Point mutations in a nanobody against Salmonella enterica TolA

The starting design is a 119-residue nanobody (VHH) modelled against a helix and neighbouring loops of the cell envelope integrity protein TolA. All structures and binding effects described here are computed, not measured.

Target sequence: MMMAGLKIFRLMPFFLFLLAGSSSAAGDEANETDIINYTKVLKITIKNTGGSVFNAYKGKSCVLKMHIARDGSLLGFSTESGTPDLCNKLSDVMHNIKKLPAPPSDAIYDKFRDTHLSFTP

Starting design: QVQLQESGGGLVQAGGSLRLSCAASGFTVSTNLMGWYRQAPGKEREFVAWIFPSGRTIYADSVKGRFTISRDNAKNTVYLQMNSLKPEDTAVYYCARLDVGSDDGPAYWGQGTQVTVSS

In silico complex, binder last:
Amino acid sequence: MMMAGLKIFRLMPFFLFLLAGSSSAAGDEANETDIINYTKVLKITIKNTGGSVFNAYKGKSCVLKMHIARDGSLLGFSTESGTPDLCNKLSDVMHNIKKLPAPPSDAIYDKFRDTHLSFTP
Amino acid sequence: QVQLQESGGGLVQAGGSLRLSCAASGFTVSTNLMGWYRQAPGKEREFVAWIFPSGRTIYADSVKGRFTISRDNAKNTVYLQMNSLKPEDTAVYYCARLDVGSDDGPAYWGQGTQVTVSS
């Protein structure tokens, strides 16, 4: 019985070469630039959703805790600290959000699925 | 000076395709968060797609699977390939760049290009 196909592809020995190339999986880790840019995406989305509601609160801040699904669904949120009136307005805006832009990768999802966001209109 | 110039809009039948281009000057697209927005008559400008410096992309749910954002770094140009177009996609489409350190949204916009999808 000829095993030429196994010998040609070298599946067993070249699986070890694939393991040696495991550094090619580095694209699955969260890139620091991607973290920064996804944070901006989240802040902009919230700010645009609120629109003029936030105009009176320039220079104020509110810390927002969020739980986000892989598809961007907003699973939960709370305001933890900051200017009370801003946090109340932010909470009202967040109640109108069903989905945020989805994390662009599994690695970004792992970083942001339970995240704190400093919101400054 | 930073400039963004869109092209490729037009009239197309439902189910058709268009490819929008955004030629950038005064900065490098590959090191910036770039995106497409659209504004339908009587509606607020809305997010369509972003492309990160890393090349990762984000899409609005309404266009996911139909639209593809891409770029050509040698031409300093961002693209939006729009397939399976629907009348609901009728809007002015804007190319945008998000400034570093700004949470106010894109600071730089193109003039926009009209896309009209007829049934």
């Amino acid at each position: 019985m000829m095993m030429a196909g196994l010998k040609i592809f070298r599946l067993m020995p070249f699986f070890l070469f694939l393991l040696a190339g495991s550094s090619s999986a580095a694209g699955d880790e969260a890139n620091e630039t991607d973290i920064i840019n996804y944070t901006k995406v989240l802040k902009i989305t919230i700010k645009n959703t609120g629109g003029s509601v936030f105009n009176a609160y320039k220079g104020k801040s509110c810390v927002l805790k969020m739980h986000i699904a892989r598809d961007g669904s907003l699973l939960g949120f709370s305001t933890e600290s900051g200017t009370p009136d801003l946090c109340n307005k932010l909470s009202d805006v967040m109640h109108n959000i069903k989905k945020l832009p989805a994390p662009p990768s599994d690695a970004i999802y792992d970083k942001f699925r339970d995240t704190h966001l400093s919101f400054t209109p | 000076q930073v400039q963004l110039q869109e092209s490729g809009g037009g009239l197309v039948q439902a189910g058709g395709s268009l490819r929008l281009s955004c030629a950038a000057s005064g900065f490098t697209v590959s090191t910036n968060l770039m995106g497409w927005y659209r504004q339908a008559p009587g509606k607020e400008r809305e997010f369509v797609a972003w492309i990160f410096p890393s090349g990762r992309t984000i899409y609005a749910d309404s266009v996911k699977g139909r639209f593809t954002i891409s770029r050509d770094n040698a031409k300093n140009t961002v693209y939006l390939q729009m397939n399976s177009l629907k009348p609901e996609d009728t809007a002015v489409y804007y190319c945008a760049r998000l400034d570093v350190g700004s949470d106010d949204g894109p600071a730089y916009w193109g003039q926009g290009t009209q896309v009209t999808v007829s049934s």

Numbering is sequential along each chain and follows no antibody scheme. In the binder's CDR2, W50, F52 and I58 gather around target V41, with the latter two also reaching target Y38 and P104. CDR1 meets target N37, while CDR3 lies against target K40 and I44 and forms salt bridges with nearby lysines. Each round mutates the binder and is compared with the baseline, the best design up to that point.

Round 1. V100T, in CDR3, ranks better and becomes the baseline. Valine only grazes target K40, whereas the threonine residue forms a backbone hydrogen bond with it. That bond, gained with little change in size, may account for the improvement.

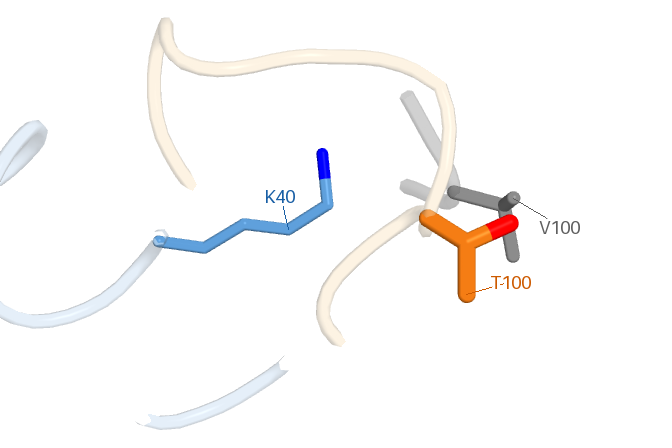
V100T beside target K40, with the old side chain in gray, the new one in orange and the target in blue. Each close-up shows one of several predicted models, with close polar atoms joined by dashes; the discussion ignores those that don't recur across predictions.

Round 2. L98A, in CDR3, is predicted to bind far more tightly and is carried forward. Leucine rests against target K40 and I44, while alanine only brushes I44. Binder L33, W50 and P53 gain contacts with target V41, I44 and N37, respectively, although T100 loses its hydrogen bond and binder D104 its salt bridge to target K47. Removing bulk probably lets the binder settle closer to the helix.

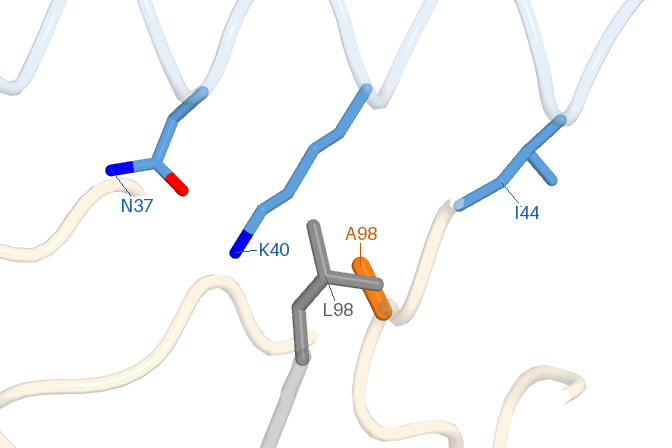
L98A with target N37, K40 and I44.

Round 3. I58R, in CDR2, ranks far worse. In the baseline, isoleucine lies against target P101 and P104. The variant cannot be placed reliably, so a mismatch between the long, charged arginine and these nonpolar rings is only an inference.

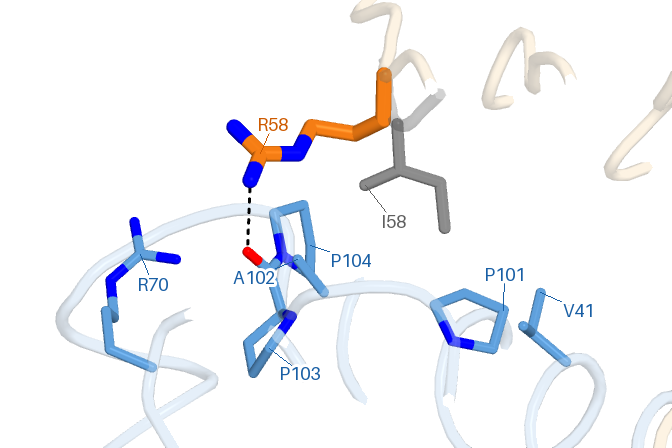
I58R with target V41, R70 and P101 to P104.

Round 4. L33S, in CDR1, ranks about the same, and the baseline stands. Leucine touches target N37 and V41; serine keeps only N37 but hydrogen-bonds to it. Binder Y37 gains contacts with target I44 and T45, while binder F52 leaves target V41 and I58 leaves target P101. The gains and losses appear to cancel.

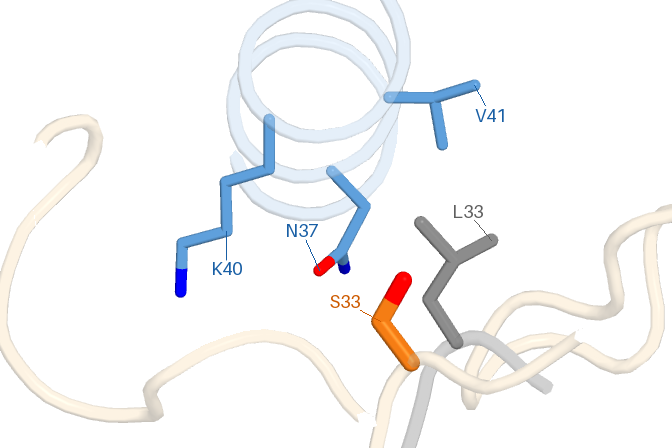
L33S with target N37, K40 and V41.

Round 5. L33D is strongly disfavored by the calculation. No dependable pose emerges to compare with leucine's contacts at target N37 and V41. Since serine is tolerated, the likely difficulty is burying a charge against the helix, more than polarity itself.

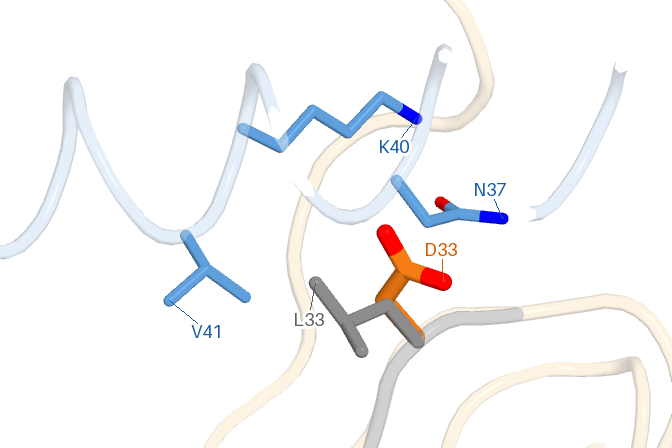
L33D, overlaid on the earlier design's pose, with target N37, K40 and V41.

Round 6. R56D, in CDR2, is predicted to bind more weakly. Arginine forms a salt bridge with target D34 and lies along target P104 and S105. Aspartate gives up these contacts and puts a negative charge close to D34, which probably repels it.

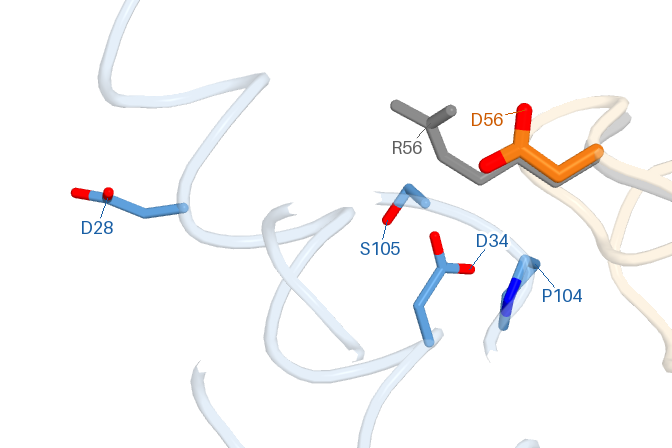
R56D with target D28, D34, P104 and S105.

Round 7. R56S ranks worse. Serine hydrogen-bonds to target D34 but replaces neither the salt bridge nor the packing against target P104 and S105. Because a neutral residue also falls short, arginine's own contacts seem to matter in this baseline.

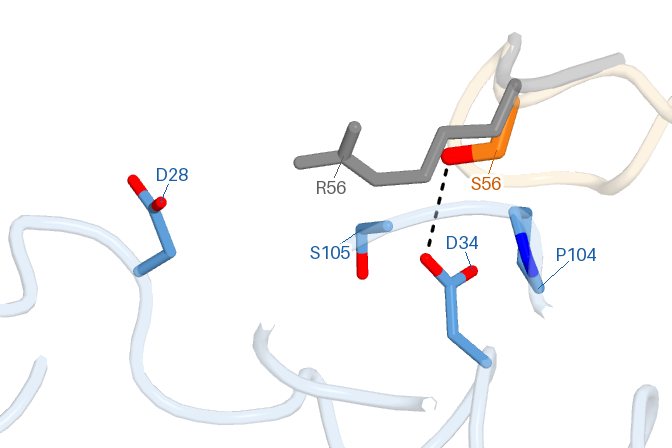
R56S with target D28, D34, P104 and S105.

Round 8. The calculation strongly disfavors W50N, in CDR2. Tryptophan covers target V41 and I44, whereas asparagine scarcely reaches V41, and binder P53 comes away from target N37. A small polar side chain presumably leaves this hydrophobic face of the helix poorly covered.

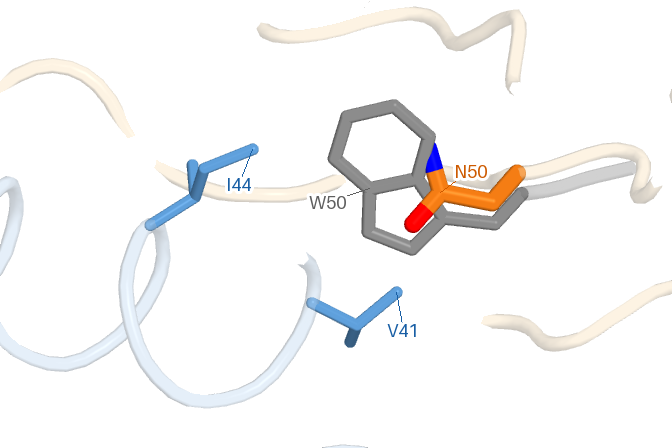
W50N with target V41 and I44.

Round 9. W50M ranks far worse. Methionine loses target I44 and makes only glancing contact with V41. Binder Y37 picks up I44, but binder P53 and I58 part from target N37 and P101, respectively. Hydrophobicity alone appears insufficient, suggesting that the site needs the breadth of the tryptophan ring.

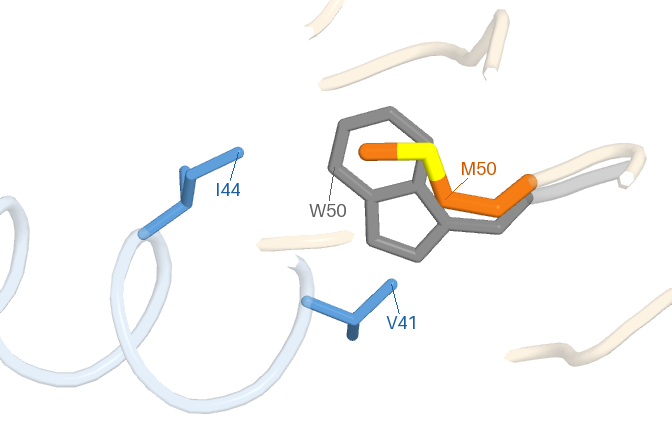
W50M with target V41 and I44.

Round 10. With I58L, the design is predicted to bind more weakly. Leucine keeps target P104 and exchanges target P101 for Y38 and V41. These contacts do not clearly explain the decline, though isoleucine's branching may fit the space better.

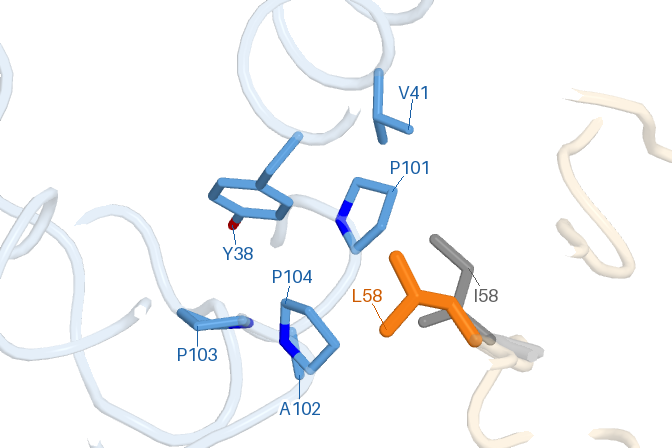
I58L with target Y38, V41 and P101 to P104.

Round 11. I58F ranks far worse. The model finds no reliable placement for this variant, so its contacts cannot be read. A rigid aromatic ring may be too large for the space isoleucine occupies beside target P101 and P104.

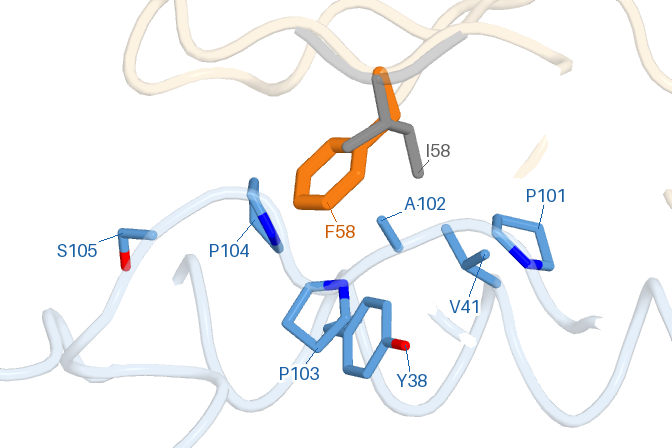
I58F, overlaid on the earlier design's pose, with target Y38, V41 and P101 to S105.

Round 12. P106D, in CDR3, is favored by the calculation and joins V100T and L98A in the baseline. Proline has no consistent contact with the target, whereas aspartate forms a salt bridge with target K47, the lysine that lost its pairing with binder D104 in round 2. The new charge pair plausibly outweighs the accompanying loss of contact between binder I58 and target P101.

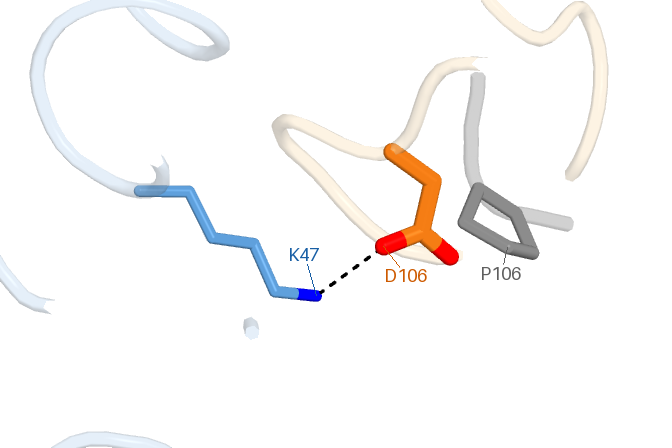
P106D with target K47.

Round 13. I58Y is predicted to bind far more weakly. Isoleucine now rests on target P104 alone, and tyrosine only skims target A102 and P104. Binder R45 and S54 lose their hydrogen bonds to target N48 and D34, respectively, while binder Y37 gains target I44 and T45. Such scattered changes suggest that the larger ring shifts the whole binder.

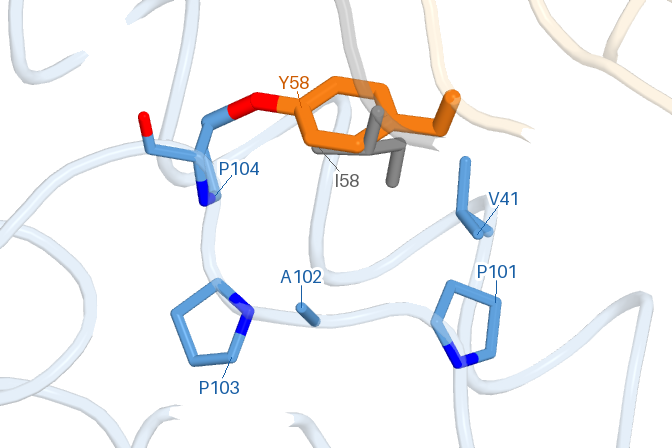
I58Y with target V41 and P101 to P104.

Round 14. I58R, now in the baseline carrying P106D, again ranks far worse. Arginine extends beyond isoleucine's contact to lie along target A102 to P104 and hydrogen-bond to their backbone, but it approaches the like charge of target R70. Binder Y37 and W109 gain helix contacts, while binder R45 loses target N48 and F52 loses target D34. Repulsion and displacement probably cost more than the new bonds return.

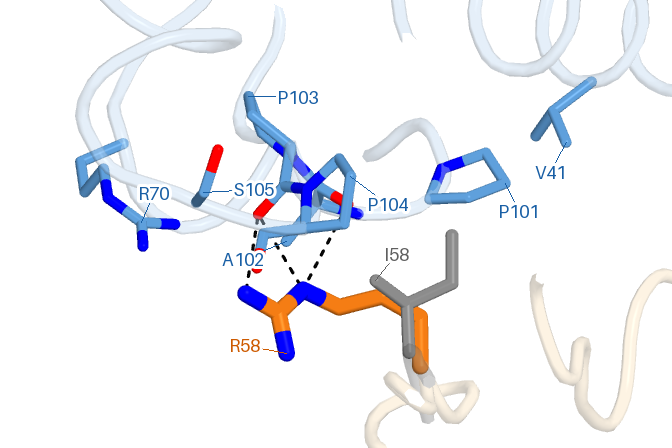
I58R with target V41, R70 and P101 to S105.

Round 15. R56S, repeated in the current baseline, leaves the ranking essentially unchanged and is not retained. Serine again offers a hydrogen bond to target D34 in place of arginine's salt bridge and loop contacts, which now include target G27. The contacts do not explain the difference from round 7; arginine's value seems to depend on the rest of the design.

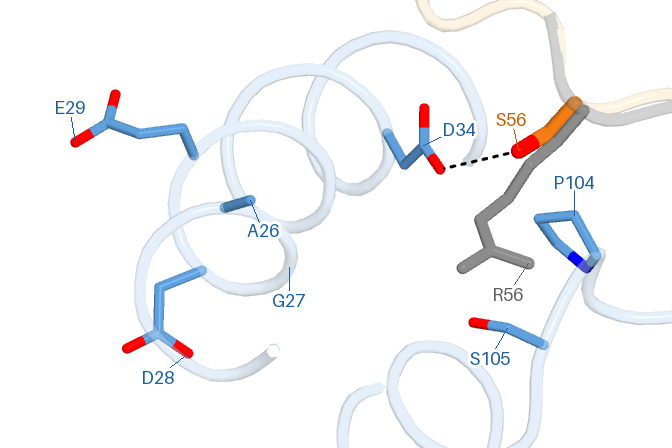
R56S with target A26 to E29, D34, P104 and S105.

Round 16. L33H is strongly disfavored by the calculation. Histidine hydrogen-bonds to target N37 and touches target K40, but lacks leucine's contact with V41. Binder Y37 gains target I44 and T45, while binder R45 loses target N48 and F52 loses target D34. Serine also gave up V41 without penalty, albeit in an earlier baseline, so the ring's bulk is the likelier cause.

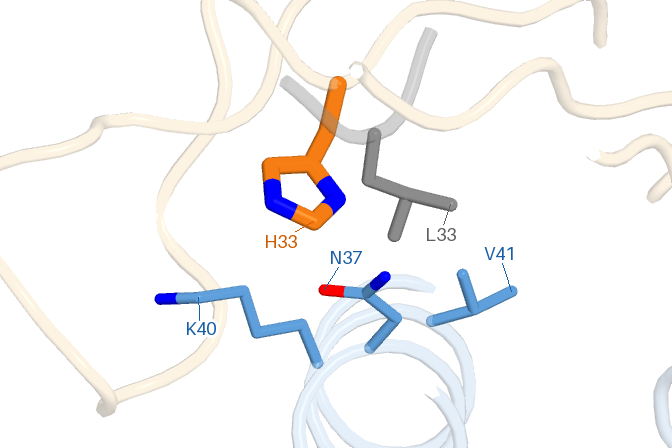
L33H with target N37, K40 and V41.

The best design overall carries L98A, V100T and P106D. It ranks far better than the starting design, and its interface is predicted with confidence.

Final design: QVQLQESGGGLVQAGGSLRLSCAASGFTVSTNLMGWYRQAPGKEREFVAWIFPSGRTIYADSVKGRFTISRDNAKNTVYLQMNSLKPEDTAVYYCARADTGSDDGDAYWGQGTQVTVSS

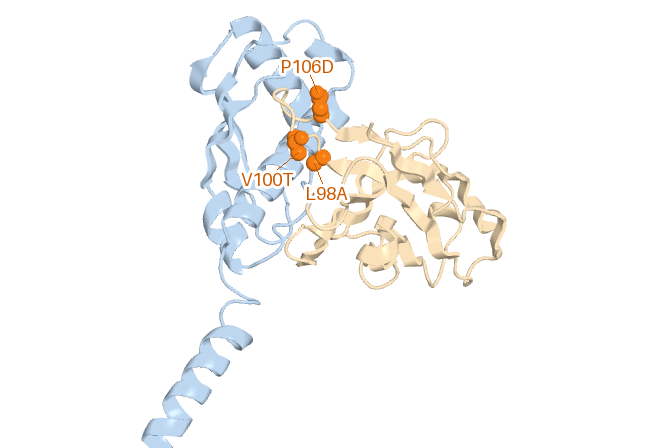
The final complex, with the target in pale blue, the binder in pale orange and side chains that differ from the start as orange spheres.

Against this target, the predictions favor a closely fitted hydrophobic centre. Binder position 50 calls for tryptophan over target V41 and I44, and position 58 for isoleucine against target P104. Binder F52 spans the helix and the proline-rich loop, though it is never varied. Position 98 does much better with alanine than leucine, apparently allowing its neighbours to seat, and position 33 accepts leucine or serine.

Around that centre, the predictions favor polar and complementary charged residues. CDR3 does better with threonine at 100 and with aspartate at 106 facing target K47, while the unvaried binder D104 and D61 pair with target K43 and K99. Near target D34, binder position 56 suits arginine, with serine matching it only in the design carrying P106D. The substitutions to avoid are aspartate at 56, aspartate or histidine at 33, smaller side chains at 50, and aromatic residues, arginine or even leucine at 58.